The target is a bacterial DGC domain-containing protein.

Target sequence: MKLGILPCQGACNVGNMTSKVALKYVDNEKINMVCALGLPLGIEKIIDMAKQNDKFIALNGCPMKCSSKALDKVGITGYEEIVLTSDFGIEKKQKLQ

Starting minibinder sequence: GNKEKLEKVVDEGIDELVDKKENGKPLPSPKEIAEIVKKEVKNFSKEQQEILIIHFNIVKIMIKKGFKDKEFIKELKEIVKDSVLN

Computed backbone of the complex, before any changes:
């Protein structure tokens, strides 16, 4: 059983946090970090690799939900959704600090 | 110090999540997790508290979805501790 994690990798502090957190899991053989740009760009190899995961976490920094939207676009459903601002009250800042 | 406190909070917190899942008890909500973490590590930096909250919620999802074998849980504990410290 394999778990995909898709950090939104946005340019703000909360987007950067999604990347930092997700990167800690990538050495585990059961966990795959999905390429953030490959899904919205429609890169077939990346989409096919993403669809090999049994479960997904969409790790979004803010309410734009870019990770969730990327999964929706390629037909991946049933993922668990996290939004750092909405779920945990983490403050989004205009500059990365 | 904070390293010893962190190890205790992470080890016991993850074990509690596994115990709740195995006994069919409800897992804590994101709000409940945030409140527990903030209380347990109130002397940590805001960033460390936020990182810890995020990880506990990710680990909760993994346990809920059946990623809970003994060696995997041991690795999760180390991942969370390393992320807060580094």

Every structure and outcome here reflects a computed prediction of the interface, and none is a laboratory measurement.

## Round 1: A34V

The change A34V, in the binder's helix 2, is predicted to be helpful. Alanine has no steady contact with the target, whereas valine reaches the ring of target F88. Its two extra methyl groups probably help by covering more of this hydrophobic side chain. The variant becomes the working design.

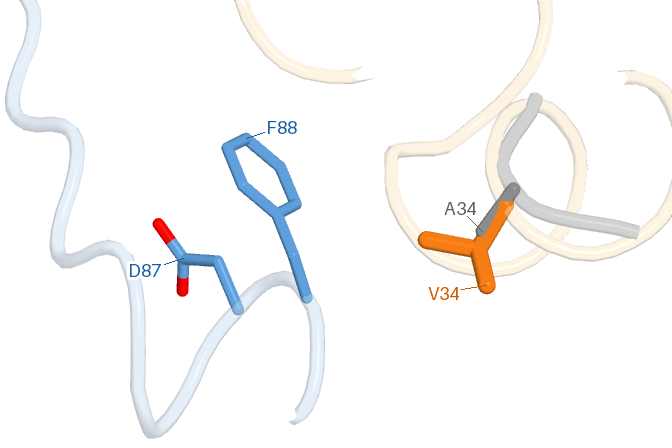
A34V near target D87 and F88, with the old side chain in gray, the new one in orange and target residues in blue. Only one of the repeated predictions is pictured each time, with dashes for its possible hydrogen bonds; the text goes by what most predictions agree on, which may be fewer bonds.

## Round 2: E47I, H55M and M62F

With E47I, H55M and M62F, all in helix 3, the design is predicted to bind far worse. Binder position 47 trades a salt bridge with target K20 for contact with target M17. M55 loses histidine's contact with target K24, and its hydrogen bond to target Y25 now involves the backbone. F62 meets target L3, Y25 and I31, as methionine does.

Lost polar interactions or a rigid ring at 62 could be responsible, but the three changes cannot be separated. None is kept.

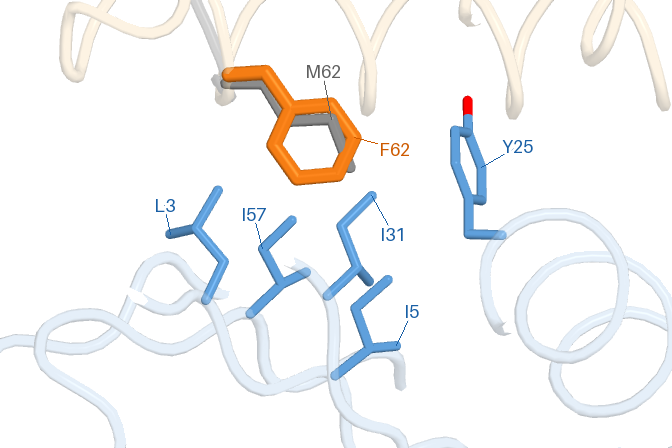
M62F among target L3, Y25 and I31.

## Round 3: V34M, E50M and K65E

Combining V34M in helix 2 with E50M and K65E in helix 3 gives a large predicted loss. M34 still touches target F88, while M50 keeps target I90 but loses M17. Reversing the charge at binder position 65 replaces a salt bridge to target E80 with one to target K55, and leaves the new carboxylate close to E80. That repulsion is a plausible contributor, though it is not tested alone. The working design stays as it is.

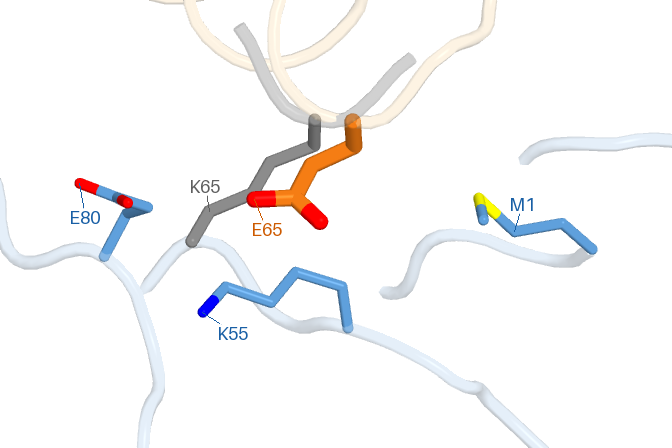
K65E beside target K55 and E80.

## Round 4: E16L and N57S

The predicted effect of E16L in helix 1 together with N57S in helix 3 is positive, and both are carried forward. Binder position 16 has no steady target contact before or after, and serine at 57 lies against target F88 just as asparagine does. The contacts therefore do not explain the gain, and neither change can take the credit alone.

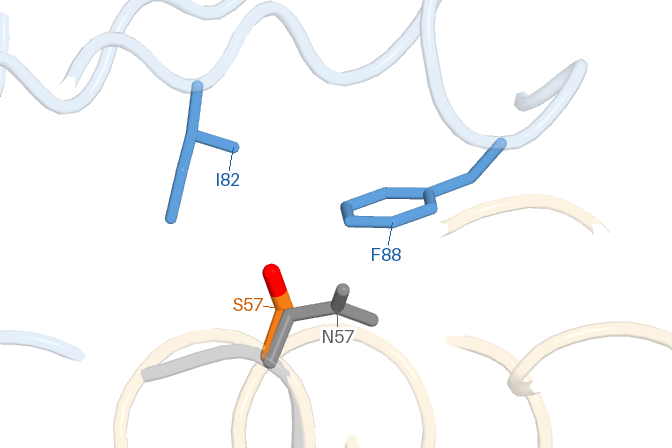
N57S near target I82 and F88.

## Round 5: I54Y

On its own, I54Y in helix 3 is predicted to be very harmful. Isoleucine sits in a hydrophobic patch formed by target V21, L84, F88 and I90. Tyrosine keeps the first two and adds target M17, but loses F88 and I90. A long, flat ring with a polar tip seems to fit this patch less well than a compact, branched side chain. I54 stays.

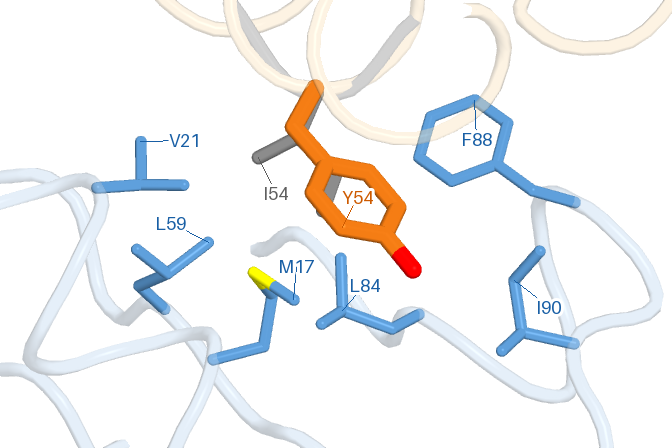
I54Y among target M17, V21, L84, F88 and I90.

## Round 6: V34A and S57H

Reverting helix 2 with V34A while making S57H in helix 3 brings a large predicted loss. Alanine only grazes target F88, while histidine keeps contact with that ring and adds target I82. Round 1 suggests that removing valine accounts for part of the cost, but histidine's share is unknown. The working design retains V34 and S57.

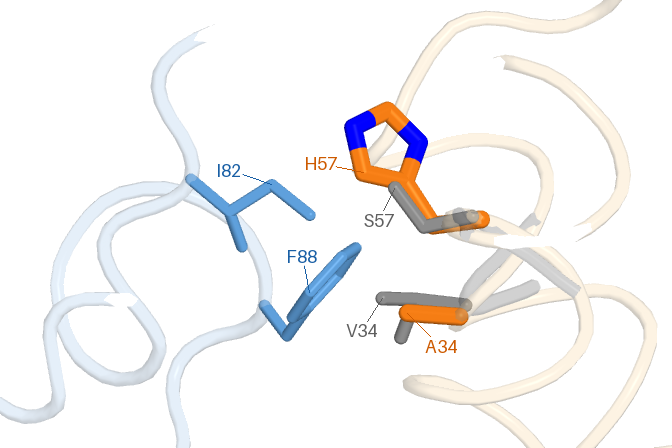
S57H and V34A around target I82 and F88.

## Round 7: I58K

The helix 3 variant I58K is predicted to bind far worse and is dropped. Isoleucine rests against target Y25. With lysine, the prediction offers no reliable bound arrangement, so there are no new contacts to interpret. A likely reason is that a charged group must shed water to enter these largely nonpolar surroundings and gets little in return.

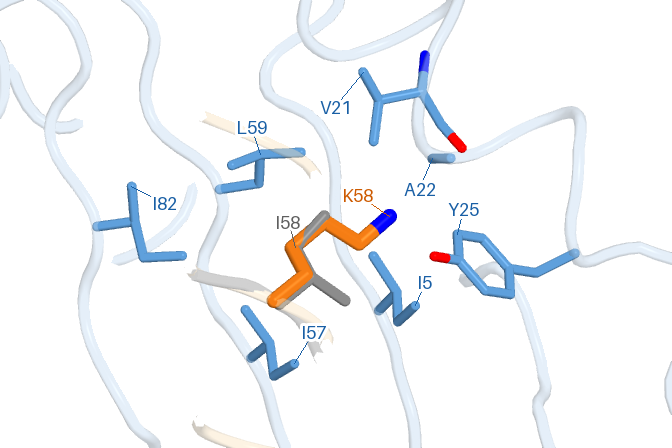
I58K with target V21, Y25, I57 and L59.

## Round 8: S57Q, K65I and F67V

Together, S57Q and K65I in helix 3 and F67V in the following loop are predicted to be harmless, though they bring no gain. Q57 adds target I82 to its contact with F88. I65 gives up the salt bridge to target E80 but touches target M1, K55 and E80. Where F67 spans target M1, K2, L3, K30 and K55, valine only brushes M1. Binder E75 also loses its packing against target N28.

Either this region is tolerant or the gains and losses cancel. The changes are not adopted.

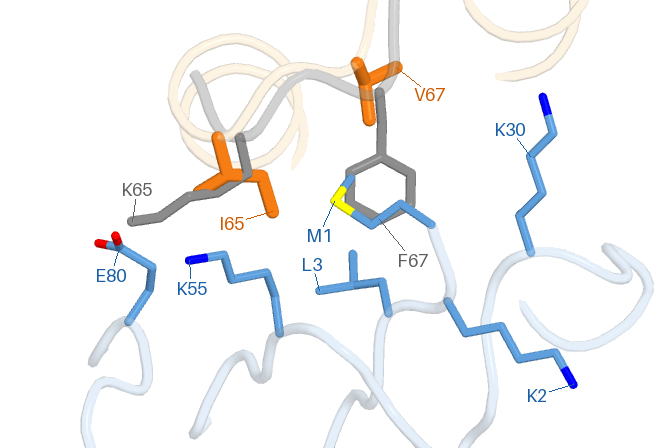
K65I and F67V near target M1, L3, K55 and E80.

## Round 9: E50R and I58K

Pairing E50R with I58K in helix 3 has a strongly negative predicted effect. In the working design, E50 touches target I90 and I58 touches target Y25, but the variant cannot be placed on the target with confidence. I58K alone does the same in round 7, so all we learn about R50 is that it fails to compensate. Both are discarded.

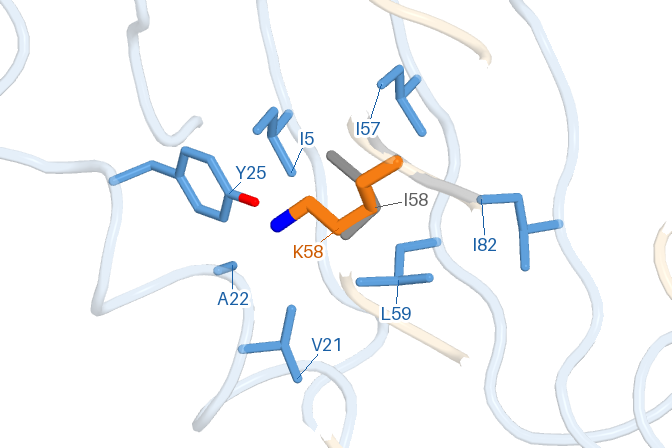
I58K near target Y25, L59 and I82.

## Round 10: K65N and E75L

With K65N in helix 3 and E75L in helix 4, the design is predicted to bind about as well as before. N65 stays against target K55 and replaces the salt bridge to target E80 with a hydrogen bond. L75 still touches target N28 but loses the hydrogen bond to it. Nearby, binder F67 loses target K55, and binder F72 loses target N28. Neither original polar interaction appears essential, but without a gain the working design is unchanged.

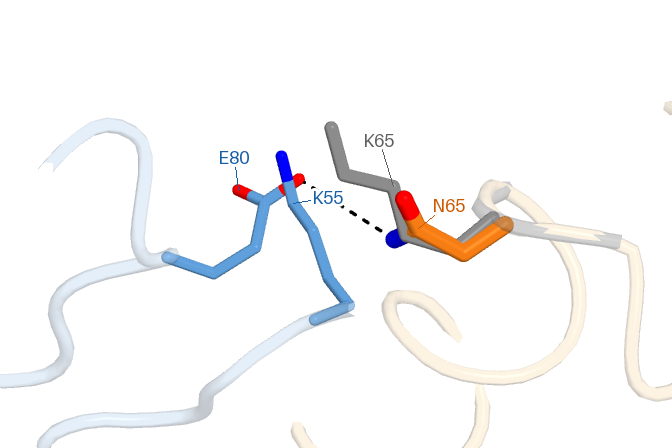
K65N beside target K55 and E80.

## Round 11: F67L

The loop change F67L is predicted to be neutral. Leucine keeps target M1 and L3 while losing K2, K30 and K55, and binder K65 now lies near the like charge of target K55. As in round 8, the broad reach of phenylalanine seems dispensable: a residue can touch many neighbors without being critical. F67 remains by default.

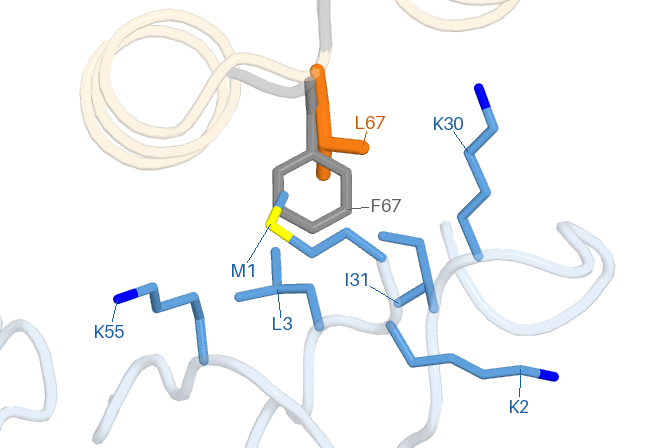
F67L near target M1, K2, L3, K30 and K55.

## Round 12: K46N and S83N

A predicted loss follows from K46N in helix 3 and S83N in helix 4. K46 has only a glancing contact with target E91, and asparagine there has no steady partner. N83 meets target K24 as serine does, but binder D82 loses its salt bridge to that lysine. Binder I54 also gains target M17 and loses target F88. The cost may come from these indirect shifts, although it cannot be assigned to either change. Neither is kept.

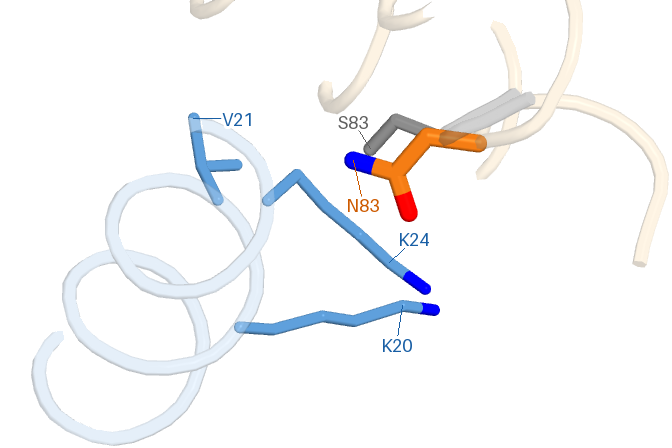
S83N near target K20, V21 and K24.

## Round 13: E47Y, K65L and F72L

The variant carrying E47Y and K65L in helix 3 and F72L in helix 4 is predicted to bind better. Y47 exchanges the salt bridge with target K20 for packing against target M17 and K20. L65 likewise gives up a salt bridge while staying against target K55 and E80. L72 loses target I31 and scarcely reaches N28. In addition, binder I51 now meets target K20, and binder I54 meets target M17.

Exposed salt bridges often contribute little because water competes for the charges, and the carbon stems of lysine and glutamate offer nonpolar surface. Better packing may thus explain the gain, though no single change is isolated. All three enter the working design.

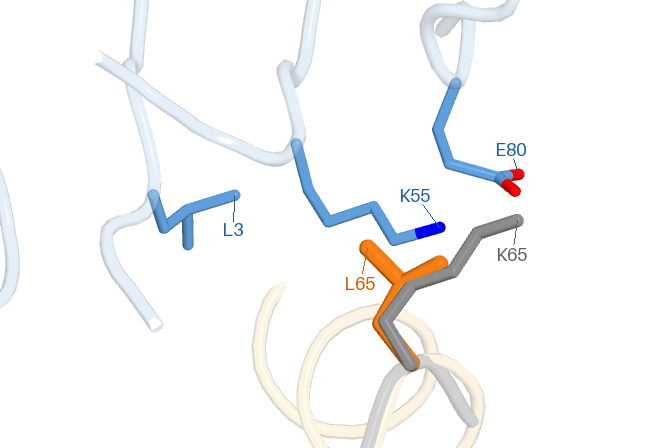
K65L beside target L3, K55 and E80.

## Round 14: Y47I

Y47I in helix 3 makes little predicted difference. Isoleucine loses target K20 and only skims M17, and the contacts that binder I51 and I54 gained in round 13 disappear. This suggests that tyrosine's extra packing is not, by itself, the source of that round's gain. Y47 is retained.

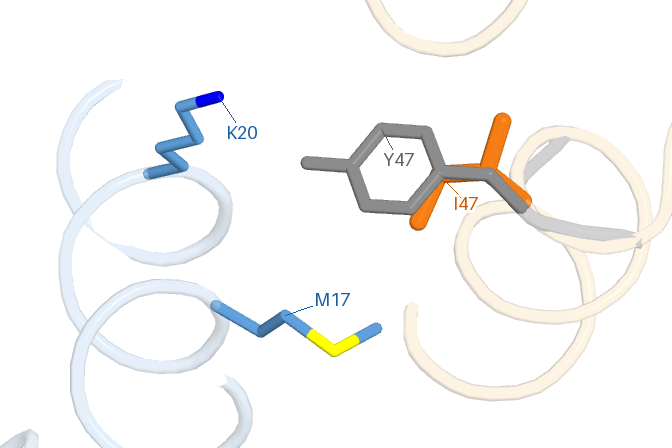
Y47I beside target M17 and K20.

## Round 15: H55Y and E75H

Making H55Y in helix 3 with E75H in helix 4 is predicted to be very harmful. Y55 still touches target V21, K24 and Y25, but a backbone hydrogen bond to Y25 replaces the one histidine makes. H75 leaves target N28 and bonds to the backbone of target D27. The salt bridge from binder D82 to target K24 is lost, and contacts shift at binder Y47, I51 and I58.

Both replacements of H55, here and in round 2, accompany large losses. Its size and hydrogen bonding may suit this site, but it is never changed alone. The pair is set aside.

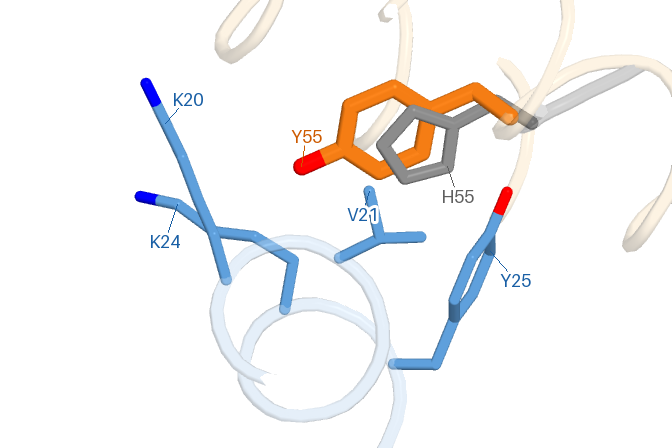
H55Y among target K20, V21, K24 and Y25.

## Round 16: L65F

The predicted effect of L65F in helix 3 is neutral. The ring keeps target K55 and E80 and adds L3 and F56. Farther along the interface, binder Y47 switches from packing against target K20 to hydrogen bonding with it, while binder I51 and I54 lose target K20 and M17, respectively. Position 65 appears to accept varied uncharged side chains without rewarding extra bulk. L65 stays.

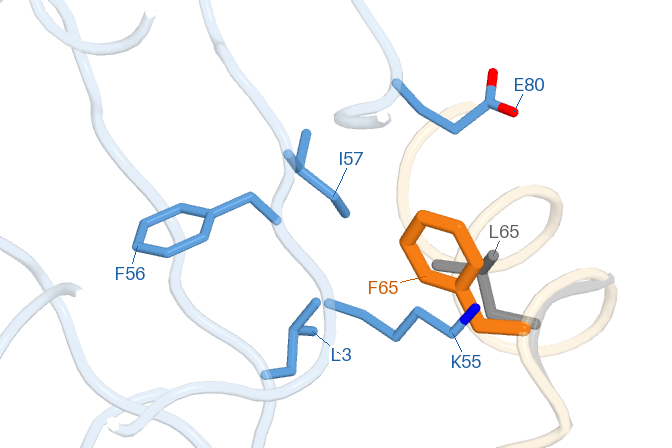
L65F near target L3, K55, F56 and E80.

## Round 17: I54G and D82Y

I54G in helix 3 and D82Y in helix 4 produce a large predicted loss. Isoleucine contacts target M17, V21, L84, F88 and I90, whereas glycine hardly reaches even V21. Y82 loses the salt bridge to target K24 and finds no steady partner. Glycine probably leaves a hydrophobic gap and may destabilize the helix, though the lost bridge could also matter. Neither change is carried forward.

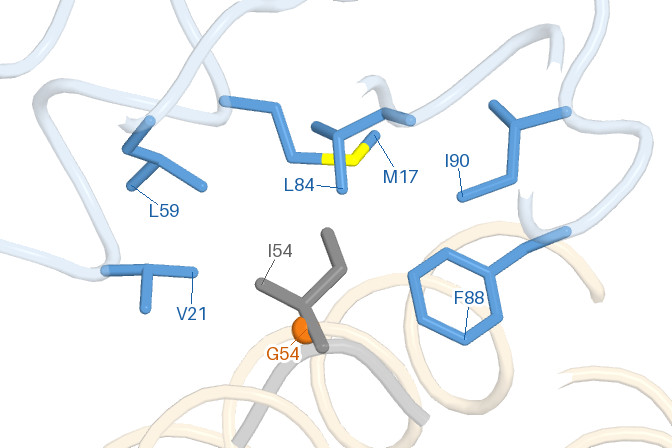
I54G among target M17, V21, L84, F88 and I90.

## Round 18: I58N

With I58N in helix 3, the design is predicted to bind worse. Isoleucine's packing against target Y25 gives way to faint contacts with target V21, Y25, I57, L59 and I82. Asparagine is roughly similar in size, but its amide probably lacks good partners among these mostly nonpolar groups. Together with round 7, this points to a need for hydrophobic character at 58. I58 is kept.

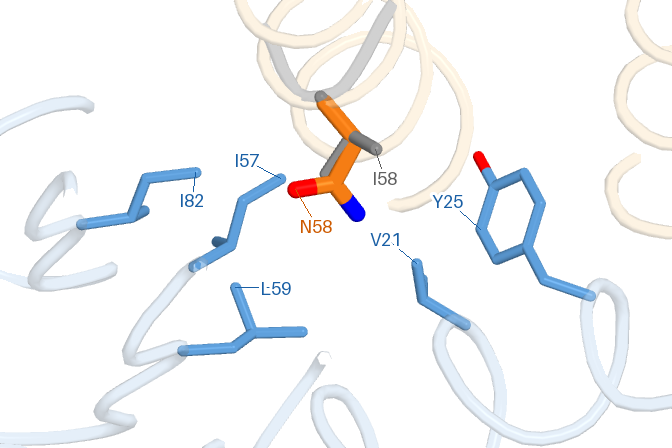
I58N among target V21, Y25, I57, L59 and I82.

## The final design

The best design is the one from round 13. It carries E16L, A34V, E47Y, N57S, K65L and F72L, has a confidently modelled interface, and is predicted to bind far better than the starting design.

Final sequence: GNKEKLEKVVDEGIDLLVDKKENGKPLPSPKEIVEIVKKEVKNFSKYQQEILIIHFSIVKIMIKLGFKDKELIKELKEIVKDSVLN

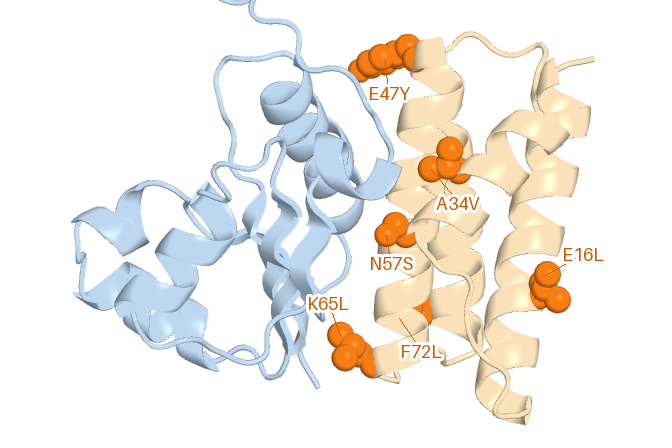
The final complex, with the target in pale blue, the binder in pale orange and side chains that differ from the start as orange spheres.

## What this target wants

The predictions favor a hydrophobic face on the binder's helix 3, supported by helices 2 and 4. Single changes give the clearest guidance: use branched, nonpolar side chains, with I54 in the patch around target V21, L84, F88 and I90, I58 against target Y25, and V34 against target F88.

Combined changes suggest, less firmly, keeping binder H55 with its hydrogen bond to target Y25, and binder D82 with its salt bridge to target K24. Other binder positions allow more freedom. Tyrosine or isoleucine serves at 47, phenylalanine or leucine at 67, and leucine or phenylalanine at 65, where a salt bridge appears unnecessary.

The predictions disfavor lysine or asparagine at binder position 58 and tyrosine at 54. Glycine at 54 and a negative charge at 65, next to target E80, are probably also best avoided, although each appears only alongside other changes.